# Designing a nanobody against a DUF4878 domain protein

The nanobody in this study covers a surface made of a strand, neighbouring helices and the tail of its target, a DUF4878 domain-containing protein from Methanofollis fontis. All structures and binding outcomes here come from computer prediction, and none is measured.

Target sequence: MNEDAIWDLLSADAQSKESKDSIYNTIYGIYSQGTKPYDYEITNIDETGAKAIVYVSIKSKVQGYKITSDLEVPFVFEDETWKIDDFVVLI

Starting nanobody: QVQLQESGGGLVQPGGSLRLSCAASGSIPNFVRMGWYRQAPGKQRELVAAINIGGNTMYADSVKGRFTISRDNAKNTVYLQMNSLKPEDTAVYYCTAYDFRRGVEYWGQGTQVTVSS

Predicted complex (target, then binder):
Amino acid sequence: MNEDAIWDLLSADAQSKESKDSIYNTIYGIYSQGTKPYDYEITNIDETGAKAIVYVSIKSKVQGYKITSDLEVPFVFEDETWKIDDFVVLI
Amino acid sequence: QVQLQESGGGLVQPGGSLRLSCAASGSIPNFVRMGWYRQAPGKQRELVAAINIGGNTMYADSVKGRFTISRDNAKNTVYLQMNSLKPEDTAVYYCTAYDFRRGVEYWGQGTQVTVSS
């Protein structure tokens, strides 16, 4: 996974709360746990002006069992694109 | 040093309910993710449920709809409400807490849940 690409998906506010190293370590840790996403569904989008919340349900396989994650992912429109406005809510 | 203390386990009949609690103590007041794993004899440990600081949840499909995870960030405490319990839910349940900034996951000593008639 390319940590610079993930970093560039974060808003300026989200970047101010994190570091590239901490994001890299978190993503690498998730990969090493053997969790494999296999399906997702956007169940709702609440958009108001330059802000949005995307509701996502993610199905993953782990060795011997399956899990479902329900996420509210905040976005903000900045620099002519939508950026993720908080990283820690994804983990 | 961080310590996690589980409580609320016990013996219950099939169809019954239990509520697990886990309080974190020590120098880290807030964790990004807290949750529960379980392990039955002779089986691998599996995630039961997790909840992050923003309230986003994760459940094993085998418990989704029957178990509800919640947390109180001010108390550094996570709860697992277990309804409609089945014998296959019998296991030791371990509380976990993830410190994102240190990259460290903490584990409690575990609490036994037994579902048997």
């Amino acid at each position: 996974m390319n940590e610079d690409a993930i970093w560039d998906l974060l808003s300026a506010d989200a970047q101010s709360k994190e570091s590239k190293d901490s994001i890299y370590n978190t993503i690498y840790g998730i990969y090493s746990q053997g969790t494999k996403p296999y399906d997702y569904e956007i169940t709702n989008i609440d958009e108001t002006g330059a802000k949005a919340i995307v509701y996502v349900s993610i199905k993953s396989k782990v060795q011997g069992y399956k899990i479902t994650s329900d996420l509210e992912v905040p976005f903000v429109f900045e620099d002519e694109t939508w950026k993720i406005d908080d990283f820690v809510v994804l983990i | 040093q961080v310590q996690l203390q589980e409580s609320g386990g016990g013996l219950v009949q099939p169809g019954g309910s239990l509520r697990l609690s886990c309080a974190a103590s020590g120098s880290i007041p807030n964790f990004v993710r807290m949750g529960w794993y379980r392990q039955a004899p002779g089986k691998q440990r599996e995630l039961v449920a997790a909840i992050n600081i923003g309230g986003n949840t994760m459940y094993a499909d085998s418990v989704k709809g029957r178990f509800t995870i919640s947390r109180d960030n001010a108390k550094n405490t996570v709860y697992l409400q277990m309804n409609s319990l089945k014998p296959e839910d019998t296991a030791v349940y371990y509380c976990t807490a993830y410190d994102f900034r240190r990259g460290v996951e903490y584990w409690g000593q575990g609490t036994q849940v037994t579902v048997s008639s």

Numbering runs sequentially along each chain, without an antibody scheme. At the start, the binder's CDR2 and adjoining framework pair with target strand residues K66, T68 and D70, while CDR1 and CDR3 reach target V88 and I91. Each round edits the binder and is compared with the reference, the best design so far.

## 1. What comes of V to I at position 32 and M to K at position 58?

Predicted affinity is far lower. Binder V32 in CDR1 rests on target V88 and I91, and M58 in CDR2 on target I67 and S69. Lysine may sit poorly beside nonpolar I67, but the variant has no reliable pose to check.

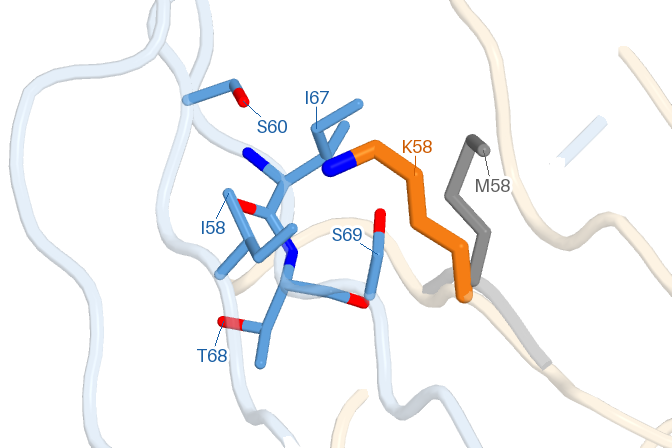
M to K at position 58, overlaid on the earlier pose near target I67 and S69, with old side chains gray, new ones orange and target residues blue. These views use one predicted model apiece and draw its polar contacts as dashes; the text goes by what most predictions agree on, which may be fewer bonds.

## 2. How about R to Y at position 33, M to L at position 58 and Y to G at position 59?

This variant underperforms badly in silico. In the reference, binder R33 hydrogen-bonds to the target I91 backbone, and Y59 pairs with target T68. Glycine could loosen that pairing, though the model cannot place the variant confidently.

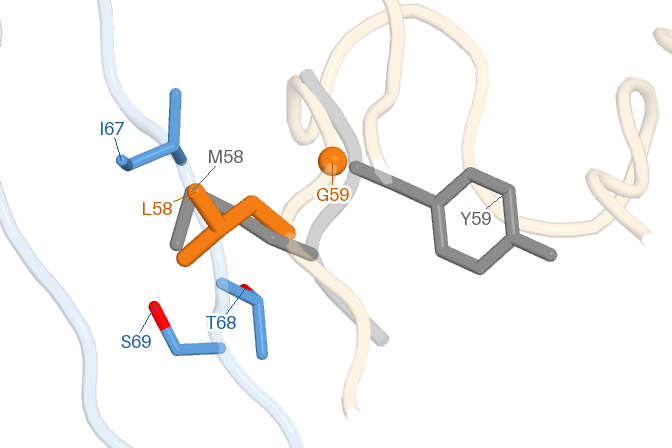
M to L at position 58 and Y to G at position 59, by target I67, T68 and S69.

## 3. What follows from M to A at position 58, Y to R at position 59 and G to N at position 103?

Predicted affinity is higher, and this becomes the reference. Binder A58 gives up target I67 but still touches S69. R59 keeps the backbone pairing, adds a hydrogen bond to the target T68 backbone, and takes over a salt bridge to target D70 from binder K64. N103 in CDR3 only grazes target N25. Arginine plausibly suits this acidic spot, but no edit is isolated.

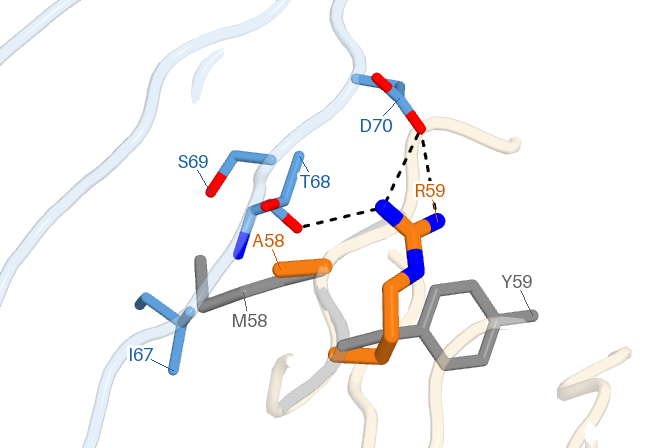
Y to R at position 59 and M to A at position 58, along target I67 to D70.

## 4. Where do N to Y at position 56, A to I at position 58 and R to Y at position 59 lead?

The result is greatly inferior by the score. The edits remove binder N56, which bonds to the backbone of target E72 and V89, and the arginine facing target D70. Isoleucine may also crowd the strand, but with no dependable pose the cause stays open.

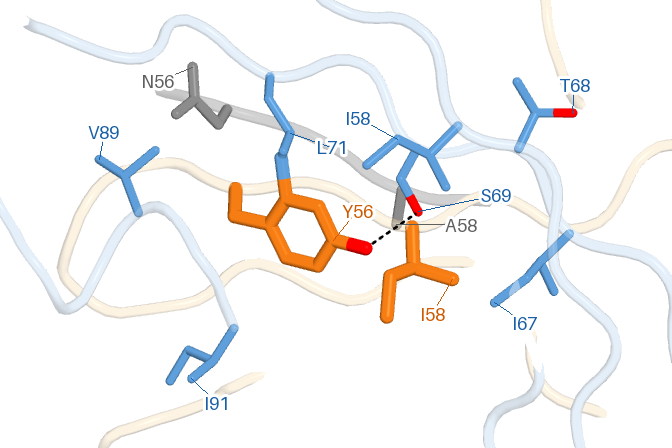
N to Y at position 56 and A to I at position 58, near target S69, L71 and V89.

## 5. What about N to W at position 52, N to F at position 56 and F to W at position 100?

Predicted affinity falls sharply. The binder shifts: W52 trades a backbone bond at target V89 for packing on I30 and V62, while F56 touches target L71 and I91 without hydrogen bonds. W100 leaves the patch around target T26 and V88 for Y28, and binder T57 unpairs from target D70. The rings may be too bulky for the earlier pose.

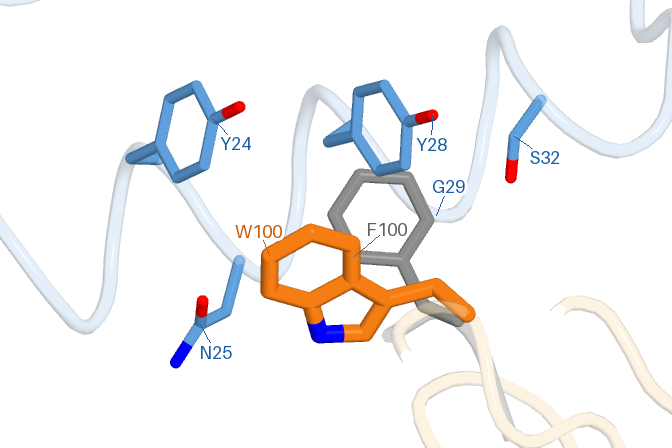
F to W at position 100, with the old binder overlaid on the new pose, near target N25, Y28 and G29.

## 6. How does N to V at both position 52 and position 56 fare?

It heavily underperforms the reference in silico. Binder V52 hardly reaches target V88, and V56 keeps only the packing on target L71. Valine is compact, so the likelier problem is losing the amides that bond to the backbone of target E72 and V89.

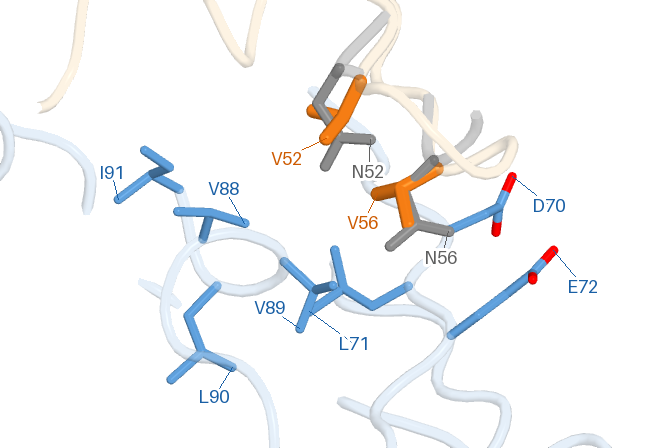
N to V at positions 52 and 56, near target L71, E72, V88 and V89.

## 7. What do F to Y at position 100 and R to Q at position 101 do?

Predicted affinity is about the same, so the reference stays. Binder Y100 keeps most of phenylalanine's packing and gains hydrogen bonds to target E18 and S22. Q101 loses arginine's salt bridge to target E18. Gain and loss may cancel.

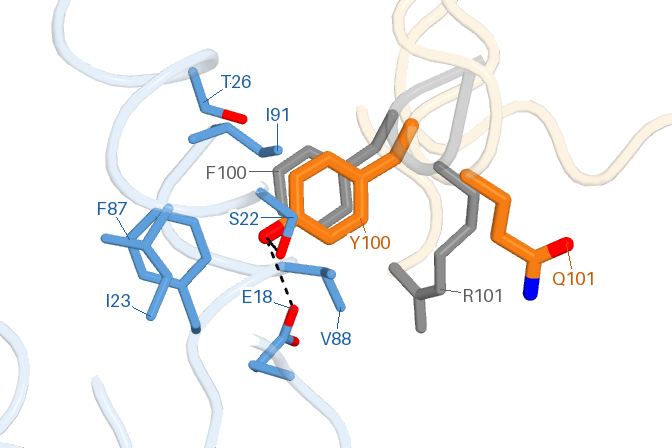
F to Y at position 100 and R to Q at position 101, by target E18, S22 and T26.

## 8. What happens with N to R at position 30 and G to R at position 54?

The variant is superior by the score and becomes the reference. The old residues contribute little contact, whereas binder R30 in CDR1 and R54 in CDR2 both form salt bridges with target D86. R54 also lies against target P74 and V88. These gains seem to outweigh R30's closeness to positive target K17 and the loss of binder N56's bond to target V89.

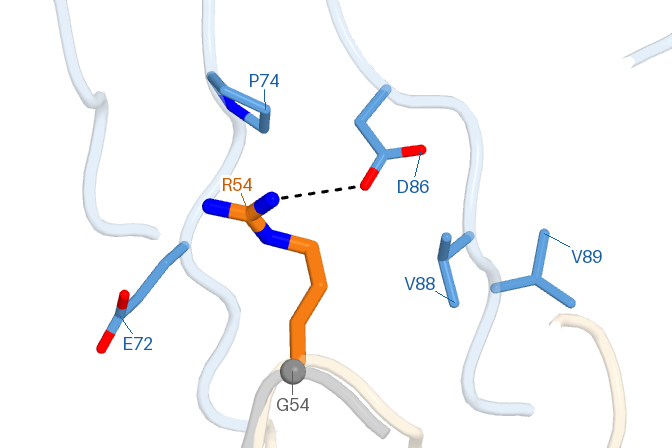
G to R at position 54, near target P74, D86 and V88.

## 9. What is the effect of P to S at position 29 and E to L at position 105?

This design outperforms the reference in silico and replaces it. Neither position steadily touches the target before or after, so direct contacts offer no explanation. The effect may be indirect: binder R30 leaves target D86 to form a salt bridge with E18, bond to the K17 backbone and rest on V88.

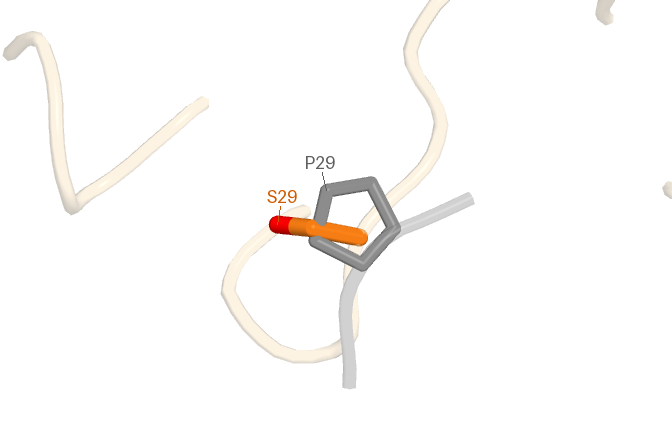
P to S at position 29, with no target residue near enough to draw.

## 10. How do R to L at position 33 and Y to L at position 98 compare?

Predicted affinity is lower. Binder L33 still touches target I91 but cannot make arginine's hydrogen bond to target Q33. L98 in CDR3 keeps target Q33 and loses G29. The shorter, nonpolar side chains probably engage this helix less fully.

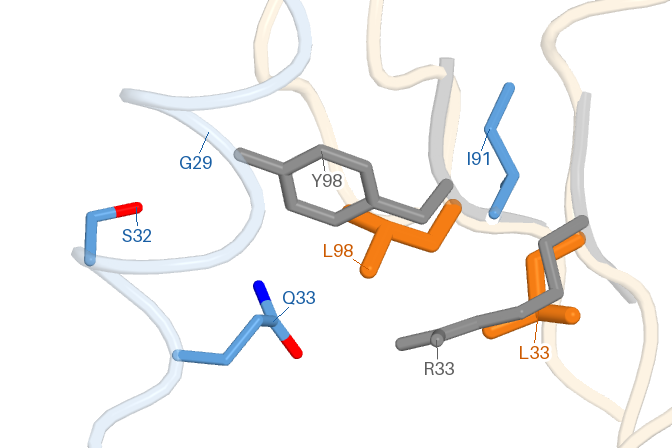
R to L at position 33 and Y to L at position 98, near target G29, Q33 and I91.

## 11. What results from F to W at position 31, R to L at position 59 and N to I at position 103?

By the score, the design is far inferior. Binder W31 loses phenylalanine's hold on target S22, V88 and I91. L59 retains backbone pairing with target T68 but has no charge for D70, and I103 merely touches target N25 where asparagine bonds to its backbone. Any of these losses could matter.

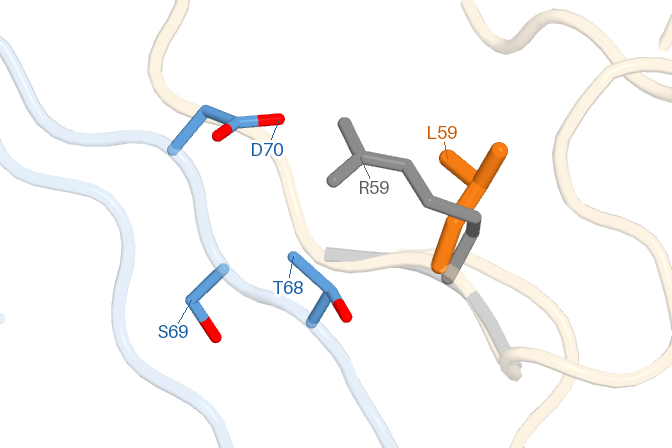
R to L at position 59, beside target T68, S69 and D70.

## 12. What about R to S at position 30, R to G at position 54 and N to G at position 103?

Predicted affinity is much lower. Binder S30 and G103 make no lasting contact, and G54 only brushes target V89. The salt bridges from the replaced arginines to target E18 and D86 vanish, and binder F31 loses its packing. Long, positive side chains appear to help anchor these loops.

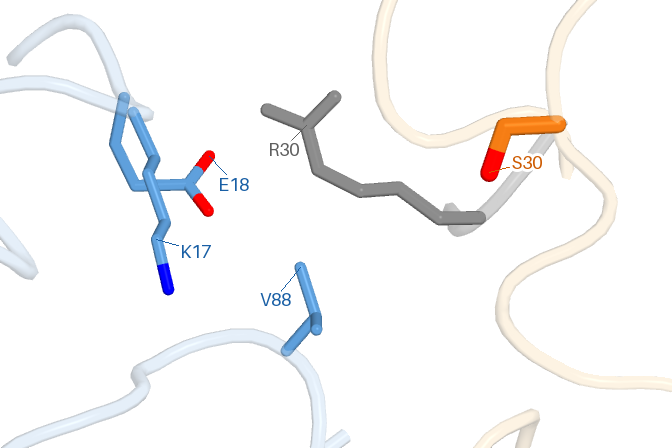
R to S at position 30, near target K17, E18 and V88.

## 13. Where do R to S at position 54 and N to K at position 103 leave the design?

It underperforms in silico. Binder S54 keeps target V89 but loses D86 and V88, while K103 swaps a backbone bond at target N25 for packing on N25 and Y28. Binder R30 picks up target D86, which may partly compensate.

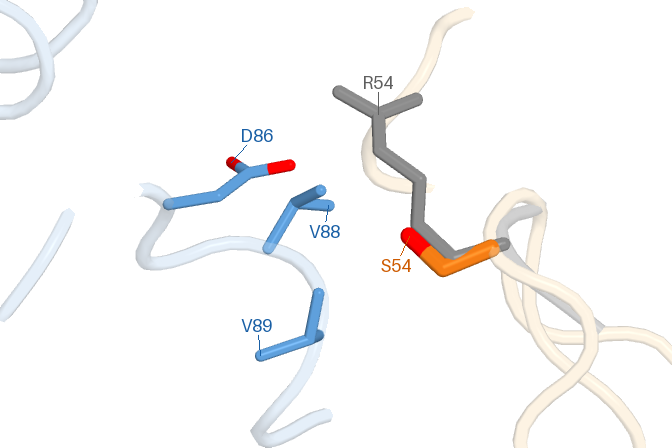
R to S at position 54, by target D86, V88 and V89.

## 14. What comes of R to F at position 30 and N to K at position 56?

Predicted affinity drops steeply. Phenylalanine cannot replace binder R30's salt bridge to target E18, and lysine may be too long to mimic N56's bond to the target E72 backbone. Both are conjectures, since no trustworthy pose emerges.

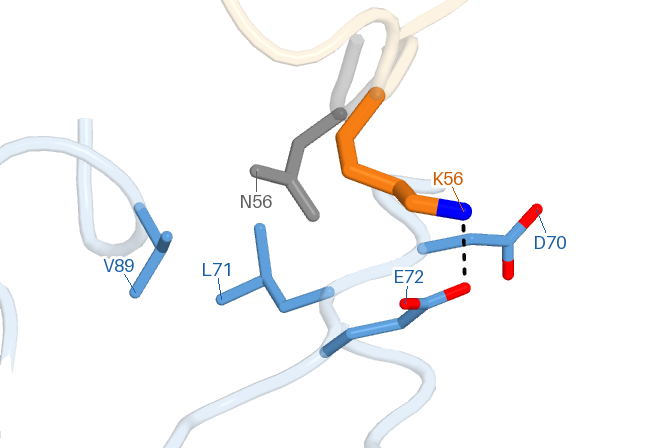
N to K at position 56, near target L71, E72 and V89.

## 15. How does N to M at both position 52 and position 56 turn out?

The pair is markedly inferior by the score. Both binder methionines touch target I91, and M56 keeps L71. However, N52's bonds to the backbone of target V88, V89 and I91 disappear, as does N56's to E72. Even flexible nonpolar chains seem a poor substitute for amides here.

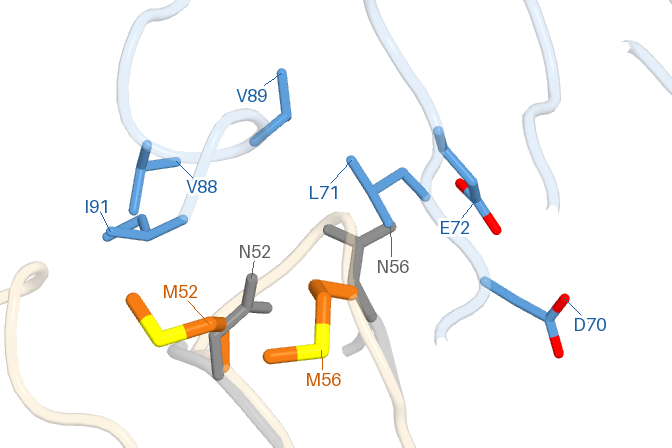
N to M at positions 52 and 56, among target L71, E72, V89 and I91.

## 16. What follows from F to L at position 31 and T to G at position 57?

Predicted affinity is lower. Binder L31 keeps target V88 and I91, exchanging S22 for E18 and F87. G57 still pairs with target D70, but binder N52 loses its bonds to target V89 and I91. Altered packing or a floppier CDR2 could be responsible.

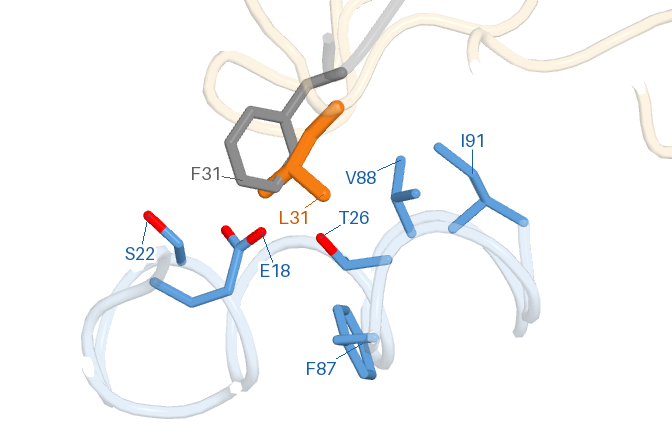
F to L at position 31, near target S22, F87, V88 and I91.

## 17. What do R to H at position 33 and R to F at position 59 bring?

The variant underperforms by a wide margin in silico. Binder H33 touches target I91 without bonding to Q33. F59 keeps backbone pairing with target T68 but loses the extra hydrogen bond and the D70 salt bridge. Arginine's reach and charge are probably missed.

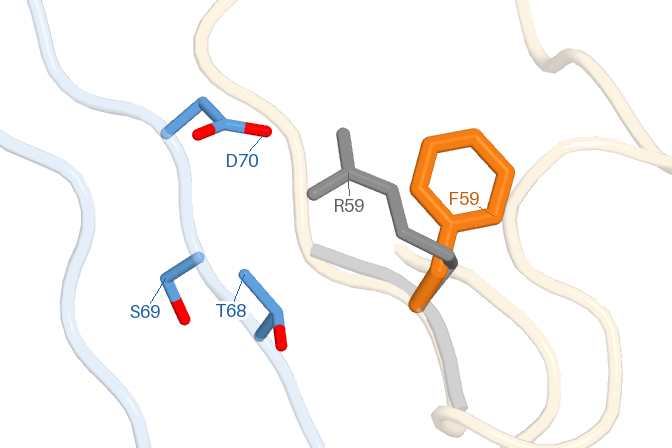
R to F at position 59, beside target T68, S69 and D70.

## What does this target want from a binder?

The best design comes from round 9, with predicted affinity far higher than the start's and a confidently modelled interface. It carries the edits of rounds 3, 8 and 9: S29, R30, R54, A58, R59, N103 and L105.

Final nanobody: QVQLQESGGGLVQPGGSLRLSCAASGSISRFVRMGWYRQAPGKQRELVAAINIRGNTARADSVKGRFTISRDNAKNTVYLQMNSLKPEDTAVYYCTAYDFRRNVLYWGQGTQVTVSS

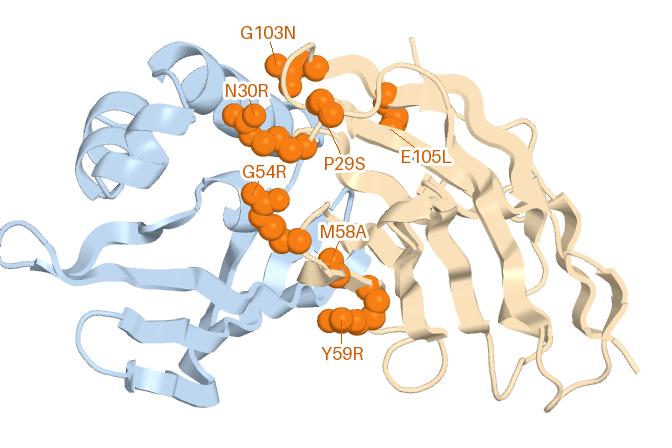
The final complex, with the target pale blue, the binder pale orange and side chains that differ from the start as orange spheres.

The predictions favor backbone pairing of binder T57, R59 and D61 with target D70, T68 and K66, with a small residue at binder position 58. They favor arginines at positions 30, 54 and 59, facing target E18, D86 and D70, and at position 33, reaching target Q33. Asparagines at positions 52, 56 and 103 bond to exposed target backbone. Binder F31, Y98 and F100 supply aromatic packing on the helices and tail, and tyrosine appears tolerated at position 100.

The predictions disfavor nonpolar replacements for the asparagines at positions 52 and 56, loss of those arginines, and tryptophan at position 31 or 100. Because edits always come in groups, each single-position preference remains an inference.